Edits to an antibody Fv against the OCT domain of Deinococcus geothermalis GTPase Obg

Target, the Obg OCT domain (residues unprefixed): PEEVREEPLTLTFREDAPEKPGEAPERVWEVHGGGFEARIVRFARHLEDAAEYLSNLFKRQGLYNALKRAGAREGDTVEIGSFRFEYYA

Starting Fv (heavy chain H:, light chain L:, each numbered sequentially): VH: QVQLVQSGAEVKKPGASVKVSCKASGYTFIDHKMHWVRQAPGQGLEWMGYINPRTGKTKYNEKFKGKATMTSDTSASTAYMELSSLRSDDTAVYYCARQAWLLRATAYWGQGTTVTVSS VL: DIVMTQSPSTLSASVGDRVTITCKASQSIKTYLAWYQQKPGKAPKLLISDASILQSGVPSRFSGSGSGTEFTLTISSLQPDDFATYFCQQYDKAPYTFGQGTKLEIK

The two are predicted to dock like this:
Amino acid sequence: PEEVREEPLTLTFREDAPEKPGEAPERVWEVHGGGFEARIVRFARHLEDAAEYLSNLFKRQGLYNALKRAGAREGDTVEIGSFRFEYYA
Amino acid sequence: QVQLVQSGAEVKKPGASVKVSCKASGYTFIDHKMHWVRQAPGQGLEWMGYINPRTGKTKYNEKFKGKATMTSDTSASTAYMELSSLRSDDTAVYYCARQAWLLRATAYWGQGTTVTVSS
Amino acid sequence: DIVMTQSPSTLSASVGDRVTITCKASQSIKTYLAWYQQKPGKAPKLLISDASILQSGVPSRFSGSGSGTEFTLTISSLQPDDFATYFCQQYDKAPYTFGQGTKLEIK
């Protein structure tokens, strides 16, 4: 079987246009690599049951620290593939 | 386990207000947005908006701006929705529903609160 | 607002049938689609999120597929417990609109 290498974690920042004029843009951090999407997909049928476990795992694997260093603010959207949550320290 | 328990049925006259409560348990209340969805008798589901209990920020379906006011009390782990200036076409079942952590879909729903507006 | 259109509005079927319900979005919603089941007098129950992710405790005879603007919910072998109304919901952009519903009835 072919060995699959885990891509290094990278973060990309974007601002999505607000839905209506006068609203603040949505601040979004795209998470690429680091194995985070694969971990979510592994628990896909159990996401609500696994939420606390995954959140703690993401902390231990440095996702929150990387977001903080990159300049994430409270309430910024974190996007991992099709999955989204809000960043809070 | 996650539970959302809503306040009981209400019968109101046109022009009155009603405040529906949704008490949450089994999770950290401020970690999840609370959505409100209505269903008029024999009709489909209609998304009304949400509140973020951590920040107090709301997002409303434009149709319900000025009609609905969403609030929360973090010390009581309770979300509220107040409907003002009630009309007969506000008669519906109103649900609270908790947003999933990684998805904006809602897996946990309250039992619904029937609001009947009649003259 | 993104309009979600379900078809058919009513579907009559027998136990054991394969049933397909479709949902079309007025613009791309990528995979940000959920399917709900609702029985009379009850709150909706989430069946599928992200177009194809089956929720815990939902029987494997349910499946979802699609992306962009066209989505399907399939029940591979209809059981008595499956007679209900089904709704899709997009959660890409607020307002997070629902389809009008599909009532699945016993033939």
């Amino acid at each position: 079987p072919e060995e699959v290498r885990e891509e290094p974690l990278t973060l990309t920042f974007r601002e999505d246009a607000p839905e209506k004029p006068g609203e603040a843009p949505e601040r979004v951090w795209e998470v690429h690599g680091g194995g985070f999407e694969a971990r979510i997909v592994r628990f896909a049928r159990h996401l609500e049951d696994a939420a606390e476990y995954l959140s703690n795992l993401f902390k231990r694997q440095g996702l929150y620290n990387a977001l903080k260093r990159a300049g994430a603010r409270e309430g910024d959207t974190v996007e991992i593939g099709s999955f989204r949550f809000e960043y809070y320290a | 386990q996650v539970q959302l328990v809503q306040s009981g049925a209400e019968v109101k006259k046109p022009g009155a207000s009603v405040k529906v409560s949704c008490k949450a348990s089994g999770y950290t209340f401020i970690d999840h947005k609370m959505h409100w969805v209505r269903q008029a008798p024999g009709q489909g589901l209609e998304w009304m908006g949400y509140i973020n209990p951590r920040t107090g920020k709301t997002k409303y379906n434009e149709k319900f701006k000025g009609k609905a006011t969403m609030t929360s009390d973090t010390s009581a782990s309770t979300a509220y929705m107040e409907l003002s200036s009630l009309r007969s076409d506000d008669t519906a079942v109103y649900y609270c529903a908790r947003q999933a952590w990684l998805l904006r879909a809602t897996a946990y729903w309250g039992q619904g609160t029937t609001v009947t507006v009649s003259s | 607002d993104i309009v979600m259109t379900q078809s058919p509005s009513t579907l009559s079927a027998s136990v054991g049938d394969r049933v397909t319900i479709t949902c079309k979005a007025s613009q791309s919603i990528k995979t940000y689609l959920a399917w709900y089941q609702q029985k009379p007098g009850k709150a909706p129950k989430l069946l599928i999120s992200d177009a194809s992710i089956l929720q815990s405790g939902v029987p494997s005879r349910f499946s979802g597929s699609g992306s962009g603007t066209e989505f399907t919910l399939t029940i591979s072998s209809l059981q008595p417990d499956d007679f209900a109304t089904y709704f899709c919901q997009q959660y890409d952009k607020a307002p997070y609109t629902f389809g009008q519903g599909t009532k699945l009835e016993i033939k």

All structures and binding effects described here are computed predictions, not measurements.

Round 1. H:p.Arg54Leu/L:p.Ile53Leu/L:p.Ser56Leu replaces residues that respectively touch Tyr88, rest against Ala44 and Phe83, and share a backbone hydrogen bond with Arg45. The variant is predicted to bind worse, so the starting Fv remains the working design. The first two leucines keep their partners, but L:Leu56 trades its hydrogen bond for contact with His46, and H:Asn52 loses its bond to Glu86. These polar losses may be responsible.

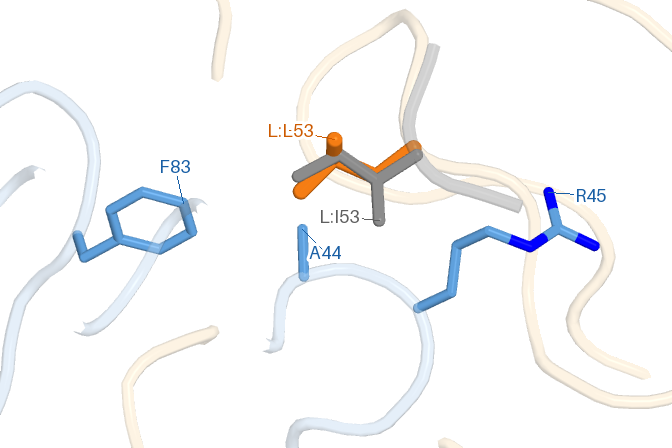
L:p.Ile53Leu with Ala44, Arg45 and Phe83, showing the old side chain in gray, the new in orange and target residues in blue. Each close-up shows one of several predicted models, with close polar atoms joined by dashes; the text follows the consensus of the predictions, so the two can differ.

Round 2. H:p.Trp101Leu/L:p.Lys30Trp/L:p.Ile53Lys alters the CDR-H3 tryptophan spanning Ala51, Leu54, Ser55, Phe58 and Phe85, a lysine without a steady partner, and the isoleucine against Ala44 and Phe83. A large predicted loss follows. The complex cannot be modelled reliably, leaving the new contacts unknown, although disturbing two hydrophobic patches is a plausible cause.

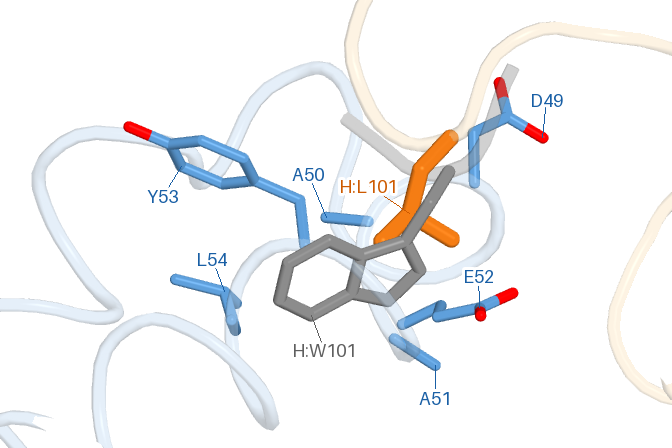
H:p.Trp101Leu near Ala51 and Leu54, with the old binder superimposed on the new pose.

Round 3. In H:p.Lys33His/H:p.Asn52Phe/H:p.Trp101Asn, the same tryptophan changes along with a lysine salt-bridged to Glu86 and an asparagine hydrogen-bonded to Glu86 and Tyr88. This is predicted to destabilize the complex greatly. H:His33 and H:Phe52 merely touch Glu86 and Tyr88, respectively, while H:Asn101 bonds to Glu48 and meets Ala51. Its new hydrogen bonds probably cannot repay the lost polar and aromatic contacts.

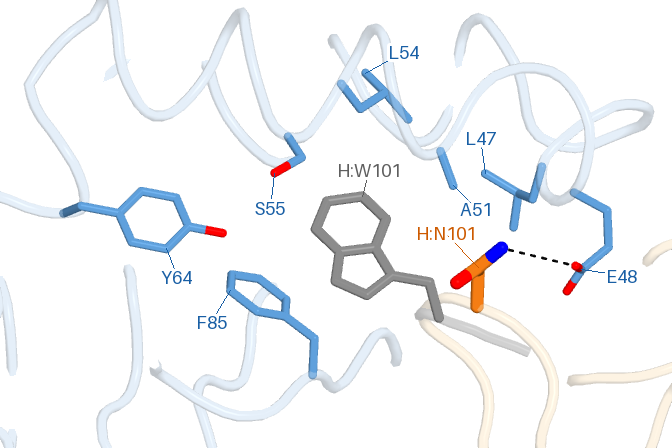
H:p.Trp101Asn with Glu48, Ala51, Leu54 and Phe85.

Round 4. H:p.Arg54Phe/L:p.Gln55Tyr exchanges the arginine against Tyr88 and a glutamine grazing Arg45 and Glu48. The pair is expected to hurt considerably. H:Phe54 reaches Glu74 and Tyr88, and L:Tyr55 meets Glu48, but H:Asn52 releases Glu86 and L:Tyr32 leaves Ser82. The rings may displace existing interactions, though this hardly explains the size of the effect.

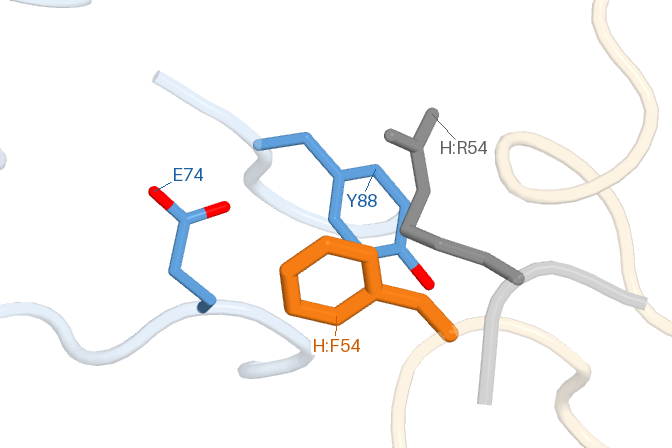
H:p.Arg54Phe with Glu74 and Tyr88.

Round 5. H:p.Arg98Lys/H:p.Ala100Lys/L:p.Ala94Gly changes an arginine salt-bridged to Glu48, an alanine skimming that glutamate, and an alanine whose backbone bonds to Glu19. The variant is predicted to bind much worse. Both polar links survive and H:Lys100 contacts Glu48, while H:Asn52 loses its bond to Tyr88. The contacts offer little explanation; an added charge might distort CDR-H3.

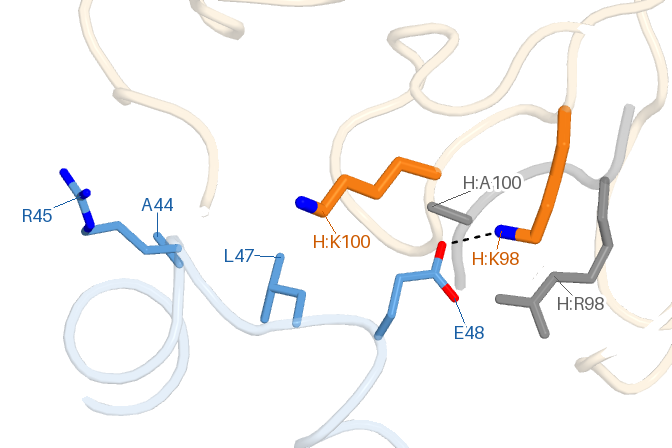
H:p.Arg98Lys/H:p.Ala100Lys with Arg45, Leu47 and Glu48.

Round 6. H:p.Lys59Tyr/H:p.Trp101Val/H:p.Leu102Asp replaces the salt-bridge partner of Glu19, the tryptophan along the target helix, and a leucine that nestles among Ile40, Phe83 and Phe85 while pairing backbones with Arg84. The predicted loss is large. No dependable binding arrangement emerges. Burying aspartate among hydrophobic residues is probably costly, but its share cannot be separated.

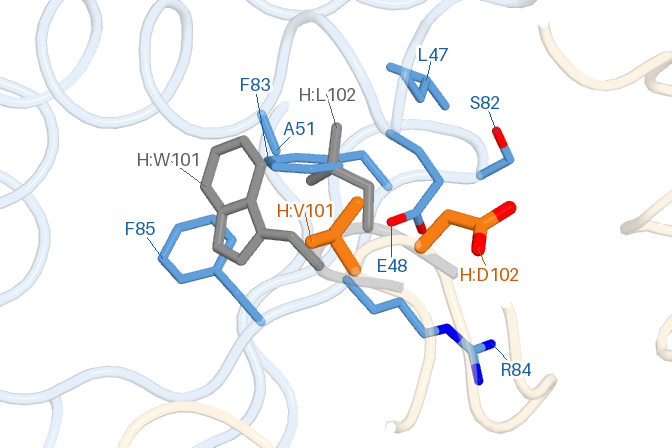
H:p.Trp101Val/H:p.Leu102Asp with Leu47, Phe83, Arg84 and Phe85.

Round 7. H:p.Asn52His/H:p.Leu103Trp enlarges the asparagine bonded to Glu86 and Tyr88 and the leucine lying against Leu47 and Phe83. Together they are predicted to destabilize the complex. Both new residues keep those partners, so the contacts leave the result unexplained, though the extra bulk might cause strain.

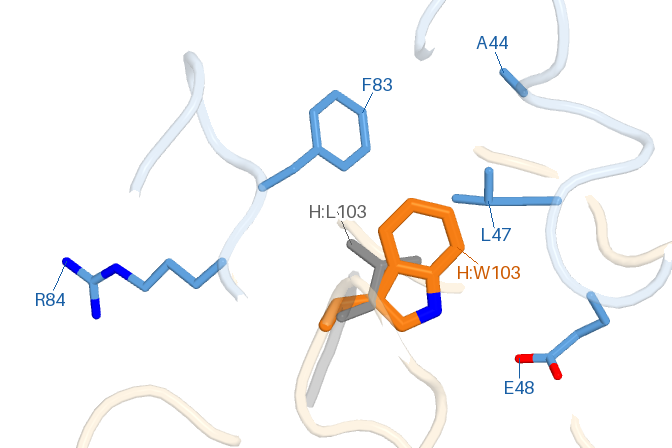
H:p.Leu103Trp with Leu47 and Phe83.

Round 8. H:p.Arg54Ile/H:p.Lys59Tyr removes two positive side chains, one resting on Tyr88 and one paired with Glu19. This is expected to hurt binding. H:Ile54 still meets Tyr88, but H:Tyr59 only brushes Glu23 and Ala24, and H:Arg98 loses its bridge to Glu48. Two missing salt bridges probably outweigh new heavy-chain contacts with Ala51 and Glu52.

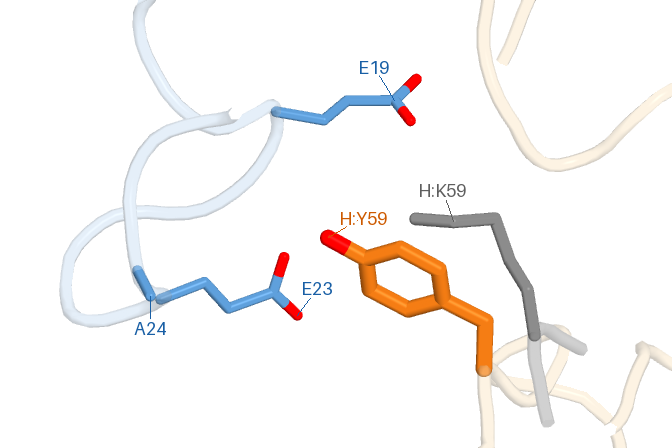
H:p.Lys59Tyr with Glu19, Glu23 and Ala24.

Round 9. H:p.Trp101Val/L:p.Asp50Met changes the helix-facing tryptophan and an aspartate hydrogen-bonded to Ser82. The result is a predicted loss. H:Val101 touches Leu47, Glu48 and Ala51, with a backbone bond to Glu48. L:Met50 contacts Ser82 and Phe83 without a hydrogen bond, and H:Leu103 leaves Phe83. Disruption around these two target residues may contribute, as may the lost bridge from H:Glu62 to Lys20.

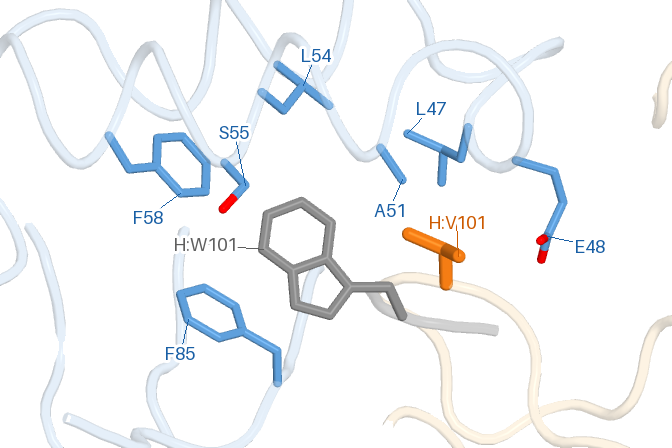
H:p.Trp101Val with Leu47, Glu48, Ala51 and Phe58.

Round 10. H:p.Thr55Phe/H:p.Trp101Val/L:p.Leu54Glu combines the same tryptophan edit with changes to residues that scarcely reach Tyr88 and Arg45. The variant is predicted to bind better and becomes the working design. H:Phe55 covers Glu74, Gly75 and Tyr88, L:Glu54 forms a salt bridge with Arg45, and H:Val101 sits as in round 9. Since valine appears in both rounds, the accompanying edits probably make the difference.

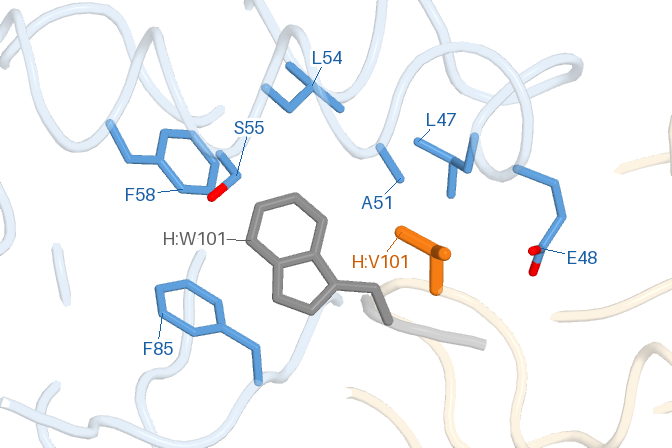
H:p.Trp101Val with Leu47, Glu48, Ala51 and Phe85.

Round 11. H:p.Phe55Thr/H:p.Ala107Gly/L:p.Ile53Phe reverts the ring over Glu74, Gly75 and Tyr88, trims an alanine grazing Glu48, and enlarges the isoleucine beside Ala44 and Phe83. A large loss is predicted. H:Thr55 hardly reaches Tyr88, L:Phe53 keeps its partners, and the H:Gly107 backbone bonds to Glu48, while H:Val101 releases Leu47 and Glu48. This is consistent with a useful role for H:Phe55, although rearrangement of CDR-H3 could also matter.

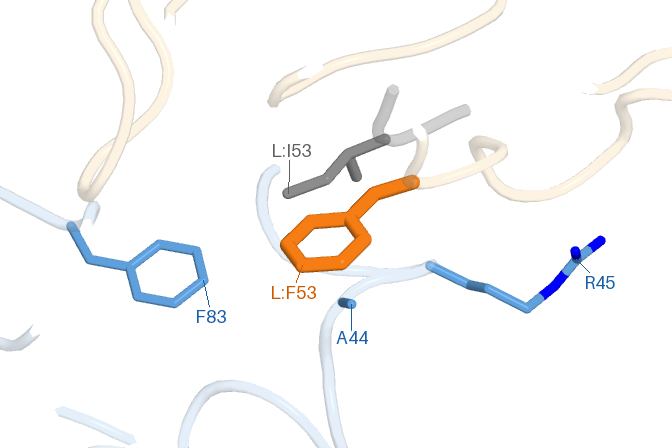
L:p.Ile53Phe with Ala44, Arg45 and Phe83.

Round 12. H:p.Val101Phe/L:p.Ala94Pro replaces the valine against Leu47, Glu48 and Ala51 and an alanine now only skimming Glu19. The pair is predicted to stabilize the complex slightly and is carried forward. H:Phe101 keeps the backbone bond to Glu48 and spans Leu47, Ala51 and Leu54, while L:Pro94 stays peripheral. Fuller hydrophobic coverage of the helix may help, as may a loop stiffened by proline.

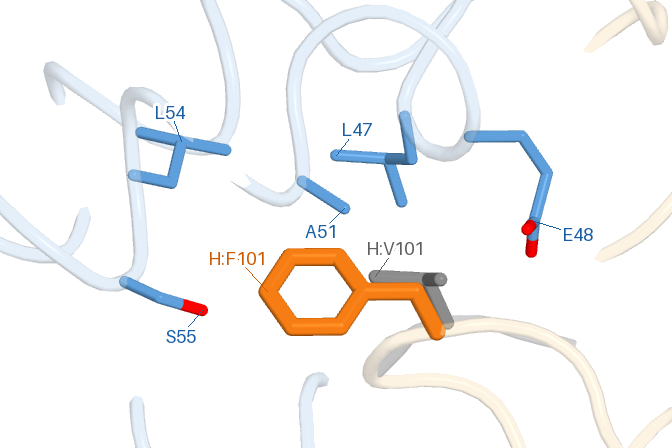
H:p.Val101Phe with Leu47, Glu48, Ala51 and Leu54.

Round 13. H:p.His32Leu/H:p.Phe101Tyr/L:p.Asp92Tyr alters a histidine with no steady target contact, the phenylalanine on Leu47, Ala51 and Leu54, and an aspartate brushing Arg84. Predicted binding is essentially unchanged, and the working design stands. H:Tyr101 gains a hydrogen bond to the Ser55 backbone but leaves Leu47, possibly an even trade. The other two residues add no contacts.

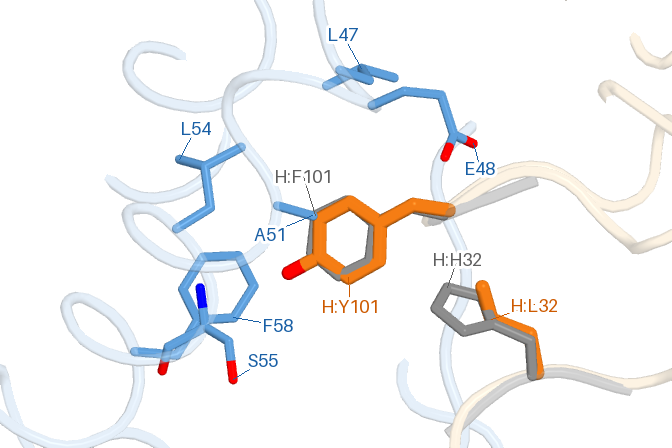
H:p.His32Leu/H:p.Phe101Tyr with Leu47, Ala51, Leu54 and Ser55.

Round 14. H:p.His32Tyr/L:p.Tyr32His/L:p.Tyr96Phe changes three rings, of which only L:Tyr32 steadily touches the target, at Ser82 and Arg84. A slight predicted gain brings all three edits into the working design. L:His32 hydrogen-bonds to Arg84, H:Tyr32 grazes Ala51, and L:Phe96 has no steady partner. The new bond may contribute, but L:Tyr91 loses its backbone bond to Arg84, so the cause is uncertain.

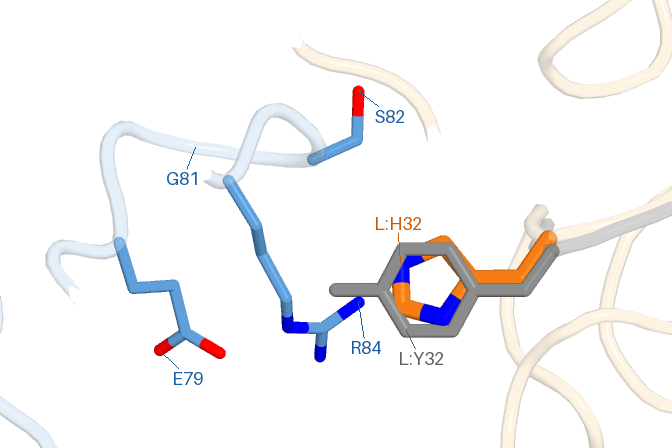
L:p.Tyr32His with Ser82 and Arg84.

Round 15. H:p.Ala105Glu/L:p.Glu54Leu/L:p.Pro95Ser reverts the glutamate bridged to Arg45 and changes two residues lacking steady contacts. Little change in binding is predicted, and the edits are not kept. L:Leu54 touches Arg45 and bonds to it through the backbone, perhaps compensating for the bridge. H:Glu105 finds no partner, and L:Ser95 skims Glu19, which loses its bridge to H:Lys59.

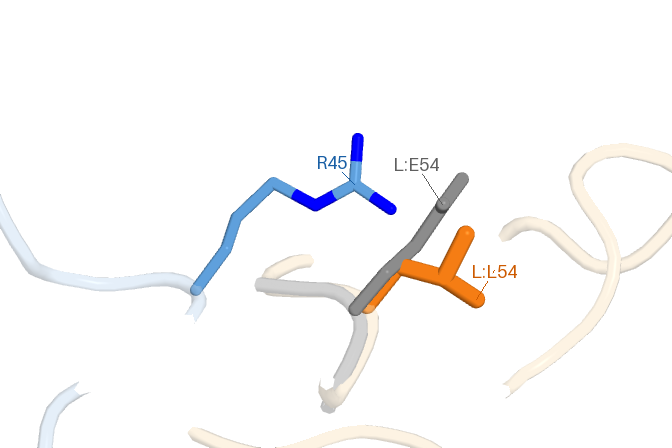
L:p.Glu54Leu with Arg45.

The best design is that of round 14, which carries H:p.His32Tyr/H:p.Thr55Phe/H:p.Trp101Phe and L:p.Tyr32His/L:p.Leu54Glu/L:p.Ala94Pro/L:p.Tyr96Phe. It is predicted to bind far better than the starting Fv, with a confidently modelled interface.

Final Fv: VH: QVQLVQSGAEVKKPGASVKVSCKASGYTFIDYKMHWVRQAPGQGLEWMGYINPRFGKTKYNEKFKGKATMTSDTSASTAYMELSSLRSDDTAVYYCARQAFLLRATAYWGQGTTVTVSS VL: DIVMTQSPSTLSASVGDRVTITCKASQSIKTHLAWYQQKPGKAPKLLISDASIEQSGVPSRFSGSGSGTEFTLTISSLQPDDFATYFCQQYDKPPFTFGQGTKLEIK

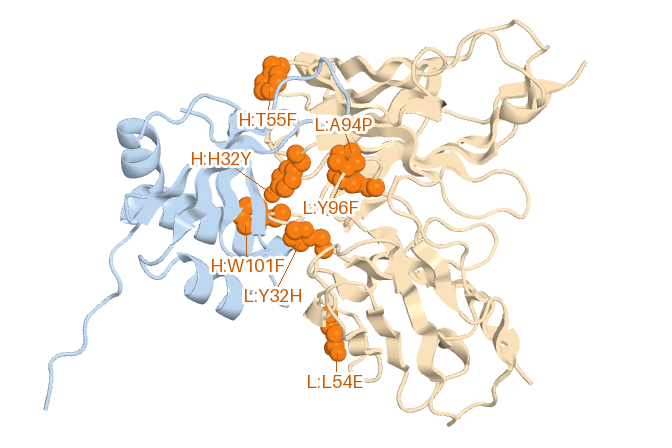
The final complex, with the target pale blue, the binder pale orange and side chains differing from the start as orange spheres.

The predictions favor a hydrophobic CDR-H3 tip between the target's helices and its Phe83–Glu86 strand. At H:101, phenylalanine or tyrosine covers Ala51 and Leu54, and tryptophan is not required. H:Leu102 fits among Ile40, Phe58, Phe83 and Phe85 while pairing backbones with Arg84, and H:Leu103 spans Leu47 and Phe83. An aromatic ring at H:55 against Tyr88 also appears favorable.

Around this core, the favored designs match charges: H:Lys33 with Glu86, H:Arg98 with Glu48, H:Arg104 with Glu26 and H:Glu62 with Lys20. L:Asp50, L:His32 and H:Asn52 supply hydrogen bonds to Ser82, Arg84 and Tyr88, respectively. The bridges from L:Glu54 to Arg45 and H:Lys59 to Glu19 seem more replaceable.

The predictions disfavor combinations that put asparagine or aspartate in the hydrophobic tip, enlarge H:Leu103, or replace H:Asn52, H:Arg54 or L:Ile53. Because every round combines edits, these preferences for individual positions remain inferences.